The starting design was an antibody Fv, with heavy (HC) and light (LC) variable domains, set against PRTRC system protein C from Bacteroidota. Every structure and outcome described here was computed, and none was measured.

Target: MAFQVKGAKRKFIIVKDNKKENIELKDPHPNMSHQEVINHYSSQYPELTTANIDGPNMEGDVAVYKFTTVLGTKG

Starting design: VH: EVQLVESGGGLVQPGGSLRLSCAASGYIFSYYLSHWVRQAPGKGLEWIGGILPIYGVIIFSPKFKGRFTISADTSKNTAYLQMNSLRAEDTAVYYCARFSSEDEDSYWGQGTLVTVSS VL: DIQMTQSPSSLSASVGDRVTITCRASSSDDKIKVHWYQQKPGKAPKLLIYSSSNLASGVPSRFSGSRSGTDFTLTISSLQPEDFATYYCQQLYKGHTFGQGTKVEIK

In silico complex, binder last:
Amino acid sequence: MAFQVKGAKRKFIIVKDNKKENIELKDPHPNMSHQEVINHYSSQYPELTTANIDGPNMEGDVAVYKFTTVLGTKG
Amino acid sequence: EVQLVESGGGLVQPGGSLRLSCAASGYIFSYYLSHWVRQAPGKGLEWIGGILPIYGVIIFSPKFKGRFTISADTSKNTAYLQMNSLRAEDTAVYYCARFSSEDEDSYWGQGTLVTVSS
Amino acid sequence: DIQMTQSPSSLSASVGDRVTITCRASSSDDKIKVHWYQQKPGKAPKLLIYSSSNLASGVPSRFSGSRSGTDFTLTISSLQPEDFATYYCQQLYKGHTFGQGTKVEIK
Repeated sequence: MAFQVKGAKRKFIIVKDNKKENIELKDPHPNMSHQEVINHYSSQYPELTTANIDGPNMEGDVAVYKFTTVLGTKG
Repeated sequence: EVQLVESGGGLVQPGGSLRLSCAASGYIFSYYLSHWVRQAPGKGLEWIGGILPIYGVIIFSPKFKGRFTISADTSKNTAYLQMNSLRAEDTAVYYCARFSSEDEDSYWGQGTLVTVSS
Repeated sequence: DIQMTQSPSSLSASVGDRVTITCRASSSDDKIKVHWYQQKPGKAPKLLIYSSSNLASGVPSRFSGSRSGTDFTLTISSLQPEDFATYYCQQLYKGHTFGQGTKVEIK
């Protein structure tokens, strides 16, 4: 295409125990709220329905949301 | 053409407040971090914080959290720095900037001088 | 946030000298990216190097950047009279923090 809008991006991460198996979720649409993104993925990752949300926090130009399970938080 | 224009600087007494504005043009304002950086006379650059309006993200250097707040009005393509309880050490040129961690985009305003003095 | 300790705070050098300026990050995270800026009095900073080692458009090739561990280095291979300025590193990973600056004076 002759144009591309460049801007900040989102990244969504499911944080697992020991963190070597963290799962990065693709941003499904820029207009979805982070809660809508959770709903979008919740059938594939049921742990999201009870996860704690840490974020958004900026890493460079990327707004990062981390979803932690009960094992990763007090919960 | 990307442009950033700071305004609102001036002379203020210690303990006073001042709001700086950063008017942006030439790009989709809400999609980019708007940063505030200051430089005291003869001193180095000091990052204050930034705002990414599309996601409601505000970040601060720990030094400035509390006395300064950052906001934006996307309908006006403008970021704001509200400075309260000003001290002489806050005397500086204040820049707004857009920079990218991934490429060479680097856009700075001309700076606006804030002088805190009796 | 990641802190950058920049050294030296100032230096004097002759035209033609090789100049090296170092910023040390407080963290060894591989995701840390560093920009290098040149600033002349009364002007906003000018980007020289982005993402640690990439030369910005229009910047002379005598400027280069590199990383080794937690050390990020700006090198000017042959100092020119127009390189009299103050140089800053900026990390862009967690926080967007600047080093303290290095004033380069031409003898």

Residues are numbered sequentially along each chain, and those without an HC or LC label belong to the target. The Fv sat across two stretches, V5 to R10 and P56 to D61. HC Y31, Y32 and Y55 lay along the first. HC L33, L52, V57 and I59 surrounded M58 in the second, while HC S100 and S101 hydrogen-bonded to D61 and LC Y93 to the G60 backbone.

## Trial 1: HC Y32F

HC Y32F removed the hydroxyl from a CDR-H1 ring resting against K6 and G7. The variant was superior by the score and became the best design so far. Phenylalanine kept both contacts, and K6 gained a salt bridge with HC D105, though it also came near the positive HC R98. The ring apparently sufficed here.

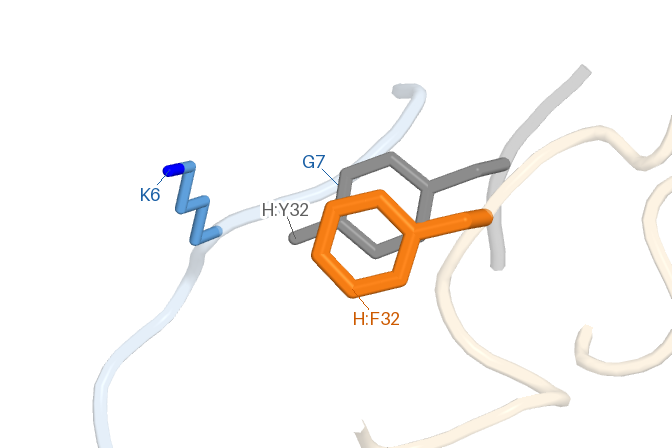
HC Y32F beside K6 and G7, with the old side chain gray, the new one orange and target residues blue. These views use one predicted model apiece and draw its polar contacts as dashes; the text goes by what most predictions agree on, which may be fewer bonds.

## Trial 2: HC I59M

In CDR-H2, HC I59M replaced a branched side chain touching M58. This too proved superior and was carried forward. The contact partner stayed the same, so the contacts do not explain the gain, although flexible methionine may have fitted M58 more closely.

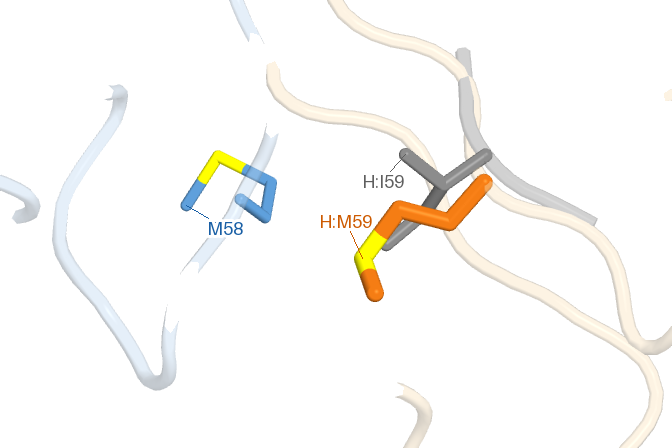
HC I59M beside M58, with the old binder laid onto the new pose.

## Trial 3: HC L33M, Y55R and S100R

HC L33M, Y55R and S100R altered residues that met M58, R10 and D61, respectively. By the score, the combination was inferior and was dropped. HC M33 still touched M58, HC R100 formed a salt bridge with D61, and HC R55 bonded to the A8 backbone while lying near the like charge of R10. However, HC Y31 lost its backbone bond to A8, and HC F32 left K6 and G7. Loosening CDR-H1 may have outweighed the new bonds.

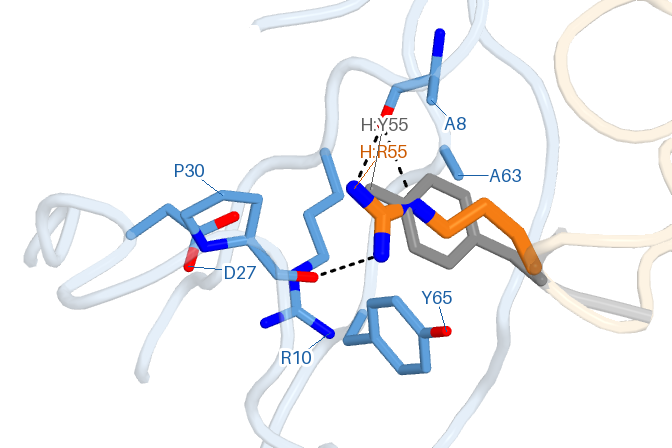
HC Y55R with A8, R10, D27, P30, A63 and Y65.

## Trial 4: HC F32Y, HC E102D and LC L92I

HC F32Y restored the hydroxyl beside K6 and G7, while HC E102D and LC L92I changed residues that only grazed D61 and G60, respectively. The result was about level with the best design so far, which stayed in place. HC Y32 bonded to the K6 backbone and LC I92 to that of G60, but HC D102 sat near the negative D61. Gains and costs may have cancelled.

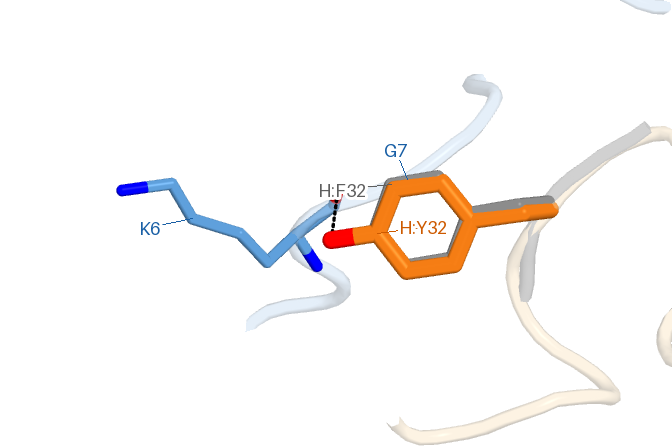
HC F32Y beside K6 and G7.

## Trial 5: HC Y55R

HC Y55R was tried alone, replacing the ring that lay against R10. It came out inferior and was set aside. Arginine bonded to the P30 backbone but put its positive charge beside R10 without forming a salt bridge, a plausible cost. HC L33 also shifted from M58 to D61.

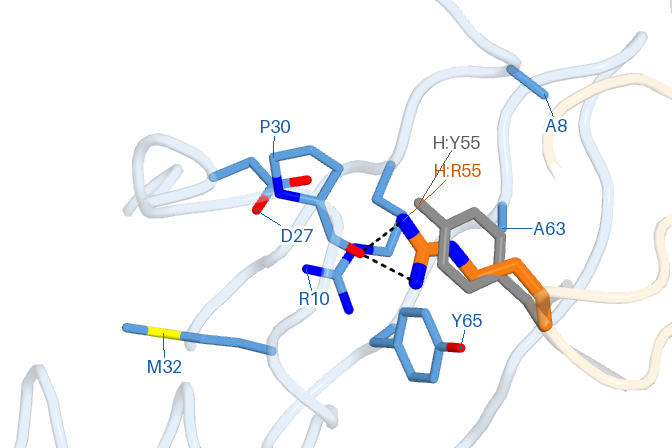
HC Y55R with A8, R10, D27, P30, M32, A63 and Y65.

## Trial 6: HC S101F, HC D103E and LC L92W

HC S101F replaced a serine that touched G60 and bonded to D61. Alongside it, HC D103E and LC L92W changed residues in marginal contact with K6 and G60, respectively. The score rated this set inferior. Both new rings met G60 and bonded to D61, but HC E103 found no stable partner, LC H96 left G60, and the salt bridge from HC D105 to K6 vanished. The added bulk may have displaced its neighbours.

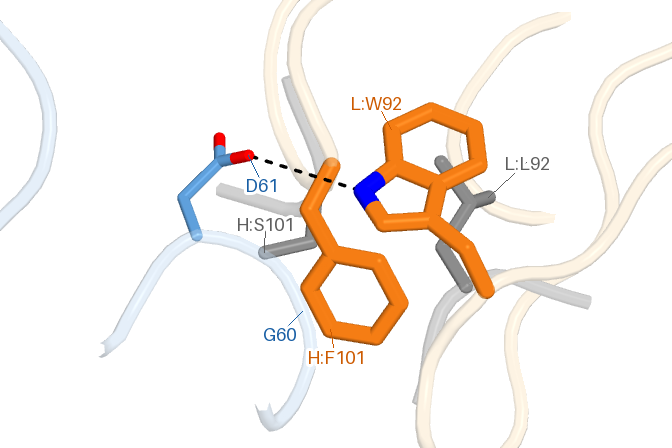
HC S101F and LC L92W around G60 and D61.

## Trial 7: HC Y55R, HC E102D and LC H96F

This trial combined HC Y55R, at the R10 contact, with HC E102D, at the edge of D61, and LC H96F, against G60. The variant was superior by the score, and all three changes entered the best design so far.

HC R55 remained near R10, but now formed a salt bridge with D27, bonded to the A8 and P30 backbones and touched A63. HC D102 paired with K9 despite the nearby D61, and LC F96 kept the G60 contact. HC L33 and L52 left M58. Since HC Y55R had been inferior alone, its value probably depended on context, though no single change can take the credit.

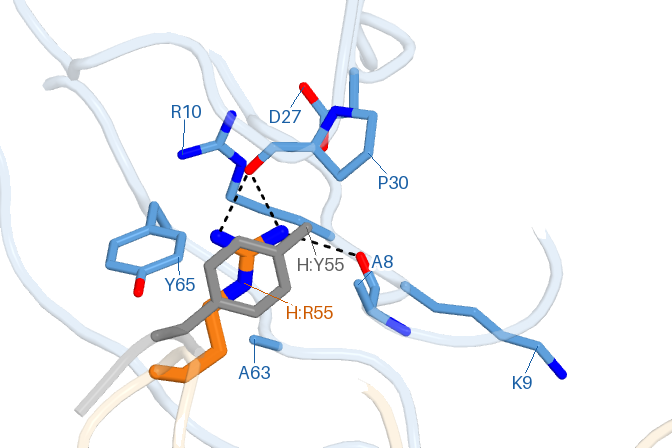
HC Y55R with A8, K9, R10, D27, P30, A63 and Y65.

## Trial 8: HC M59F

HC M59F put a ring in place of the methionine against M58. The variant was far inferior, so methionine stayed. Phenylalanine still touched M58, but hydrogen bonds from HC S100 to K9 and from LC K94 to the M58 backbone disappeared. A rigid ring probably fitted this spot poorly.

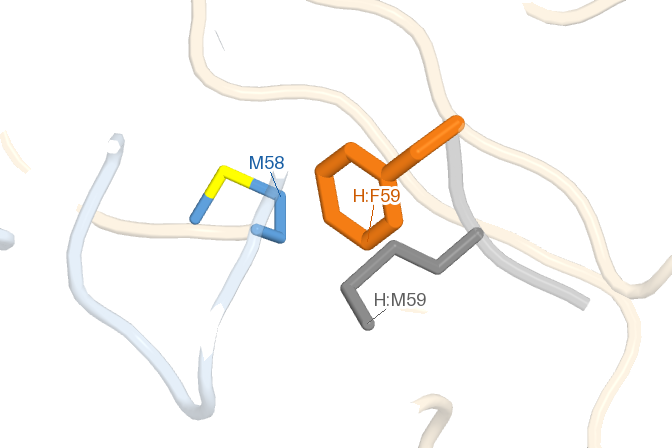
HC M59F beside M58.

## Trial 9: HC D102Q

HC D102Q neutralized the CDR-H3 residue that paired with K9 and lay near D61. By the score it was far inferior. Glutamine leaned against K9 and V62 without a salt bridge, and HC Y31 and I54 lost packing against A8. Attraction to K9 seems to have mattered more than repulsion from D61.

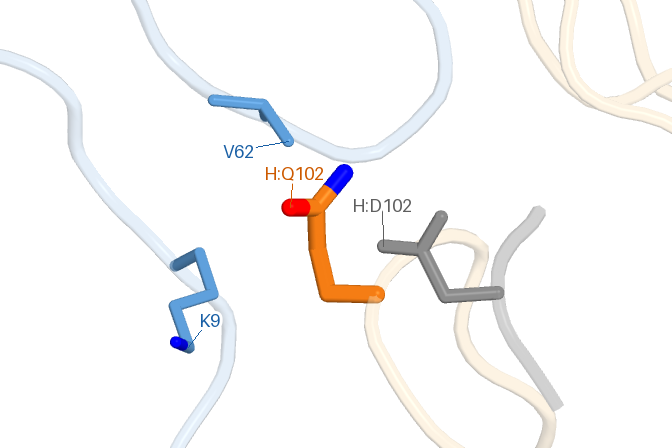
HC D102Q with K9 and V62.

## Trial 10: HC R55E

HC R55E reversed the charge of the residue that bridged to D27 and bonded to the A8 and P30 backbones. It proved inferior to the best design so far. Glutamate paired with R10 and bonded to Y65, but arginine's bonds were gone, as was the HC Y31 backbone bond to A8. Complementing the nearest charge apparently could not replace that network.

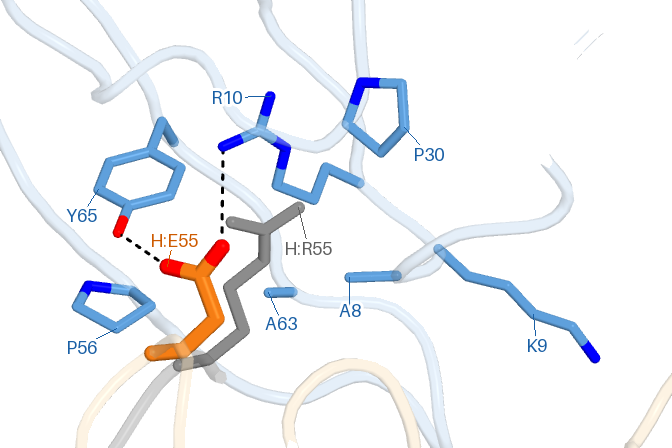
HC R55E with A8, K9, R10, P30, P56, A63 and Y65.

## Trial 11: HC R55I

HC R55I swapped the same arginine, with its links to A8, D27 and P30, for a hydrophobic residue. The outcome was far inferior. Isoleucine touched only P56, and HC Y31 and I54 lost packing against A8. It probably lacked both the reach and the polar groups this site favored.

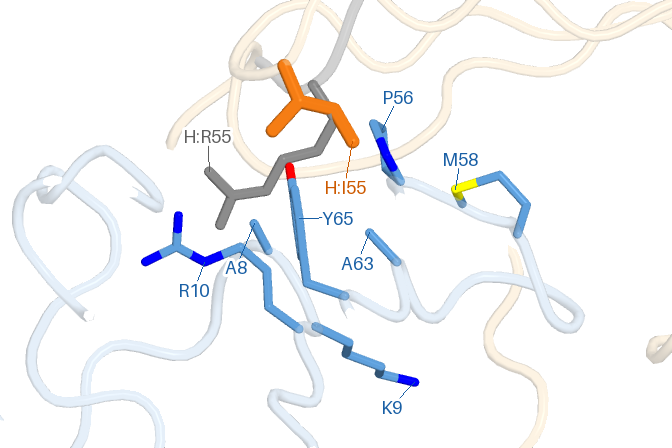
HC R55I with A8, K9, R10, P56, M58, A63 and Y65.

## Trial 12: HC Y31M

HC Y31M replaced a tyrosine that covered G7 and A8 and bonded to N31 and the A8 backbone. The score placed it as inferior, and tyrosine stayed. Methionine kept the backbone bond and touched V5, A8 and P30, but lost G7 and N31. A flat ring with a polar tip seems to have suited this surface better.

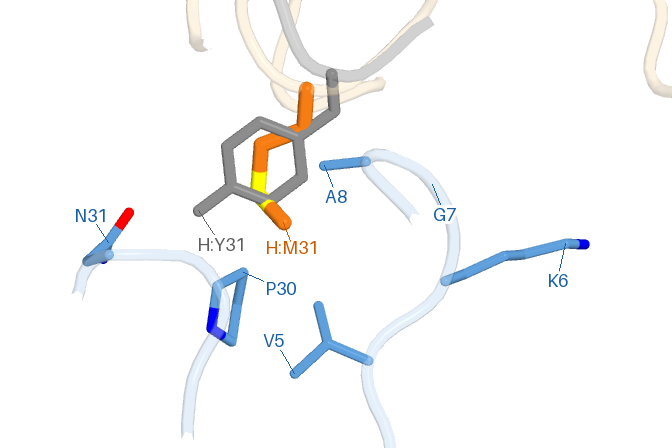
HC Y31M with V5, K6, G7, A8, P30 and N31.

## Trial 13: HC D102S

HC D102S put a small neutral residue in place of the aspartate paired with K9. This variant was inferior by the score. Serine scarcely reached K9, and packing against A8 again thinned. Both neutral replacements thus pointed to the salt bridge, although the contacts do not explain why serine cost less than glutamine.

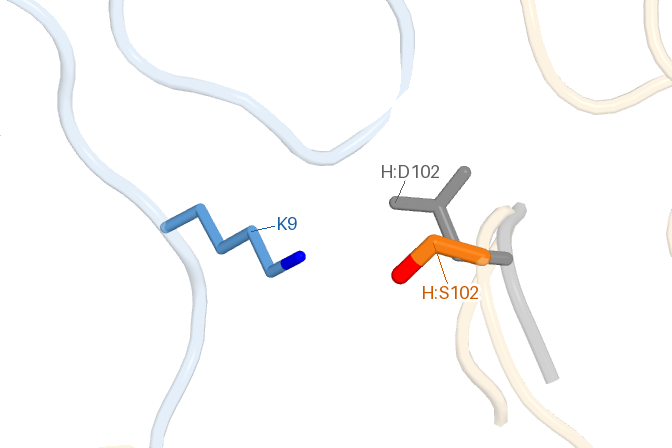
HC D102S beside K9.

## Trial 14: HC R55P

HC R55P exchanged the arginine reaching A8, D27 and P30 for proline. It was far inferior and was discarded. Like isoleucine, proline met only P56, and backbone bonds from HC Y31 to A8 and from LC K94 to M58 were lost. Proline's constrained backbone may have compounded the loss of arginine's bonds.

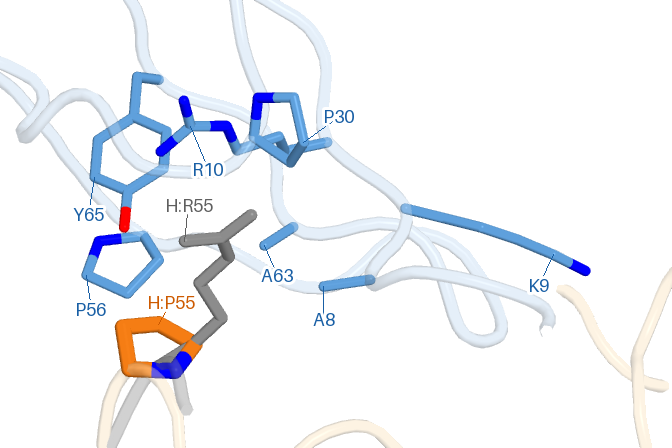
HC R55P with A8, K9, R10, P30, P56, A63 and Y65.

## Trial 15: LC K31R

In CDR-L1, LC K31R changed a lysine that paired with E59 and lay near the positive K11. The score was essentially unchanged, and lysine was retained. Arginine kept the salt bridge and was no longer close to K11, suggesting that either positive residue could serve.

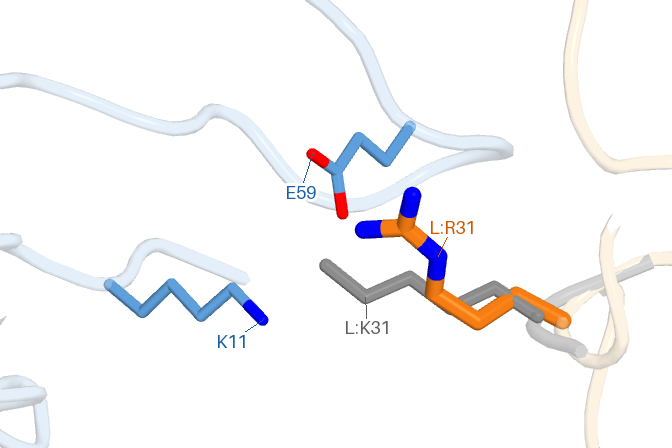
LC K31R with K11 and E59.

## Trial 16: HC I54L, HC M59Y and LC Y93K

HC I54L and M59Y changed residues against A8 and M58, respectively, and LC Y93K replaced one that touched E59 and bonded to the G60 backbone. Together they were far inferior. The complex could not be modelled reliably, so no new contacts can be described. A ring at HC 59 had already fared badly, but the other changes may have contributed.

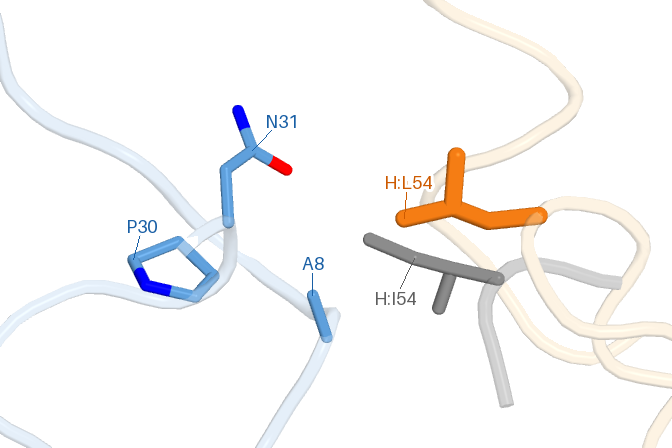
HC I54L near A8, P30 and N31, with the variant laid onto the earlier design's pose.

## Trial 17: HC S101L, D103E and D105T

HC S101L, D103E and D105T altered, in order, a hydrogen-bond partner of D61, a faint contact with K6 and the salt bridge to K6. The combination was far inferior by the score. HC L101 and E103 only brushed the target, HC T105 made no lasting contact, and HC S100 lost its bonds to K9 and D61. Losing several polar anchors at once probably explains the drop.

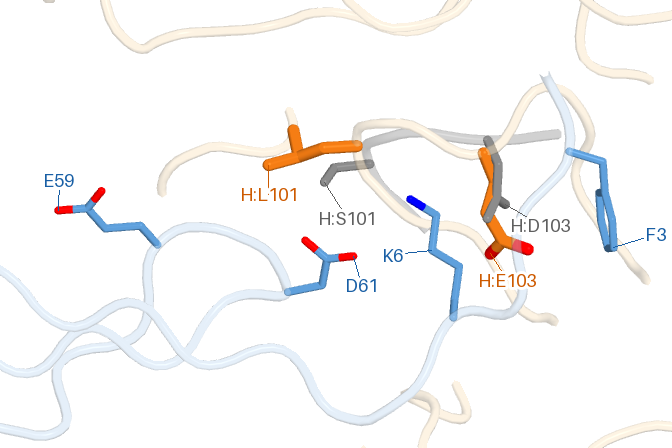
HC S101L and D103E with F3, K6, E59 and D61.

## The final design

The best design overall came from trial 7 and carried HC Y32F, Y55R, I59M and E102D with LC H96F. It was far superior to the start by the score, and its interface was predicted with confidence.

Final design: VH: EVQLVESGGGLVQPGGSLRLSCAASGYIFSYFLSHWVRQAPGKGLEWIGGILPIRGVIMFSPKFKGRFTISADTSKNTAYLQMNSLRAEDTAVYYCARFSSDDEDSYWGQGTLVTVSS VL: DIQMTQSPSSLSASVGDRVTITCRASSSDDKIKVHWYQQKPGKAPKLLIYSSSNLASGVPSRFSGSRSGTDFTLTISSLQPEDFATYYCQQLYKGFTFGQGTKVEIK

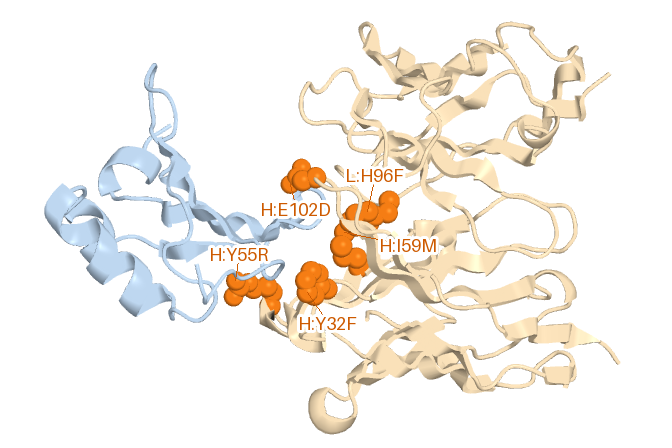
The whole final complex, with the target pale blue, the binder pale orange and side chains that differ from the start as orange spheres.

## What this target wants

The predictions favor aromatic rings along K6 to A8, with tyrosine at HC 31 and phenylalanine at HC 32, and a flexible methionine at HC 59 against M58. They favor arginine at HC 55 when it can reach D27, as it did alongside HC D102 and LC F96. Aspartates at HC 102 and 105 met K9 and K6, serines at HC 100 and 101 held D61, and either lysine or arginine at LC 31 suited E59. LC Y93, K94 and F96 lined M58 to G60.

The predictions disfavor rings at HC 59, neutral residues at HC 102, and acidic or nonpolar replacements at HC 55. Bulky residues at HC 100 and 101 also appear risky, though they were tried only in combinations.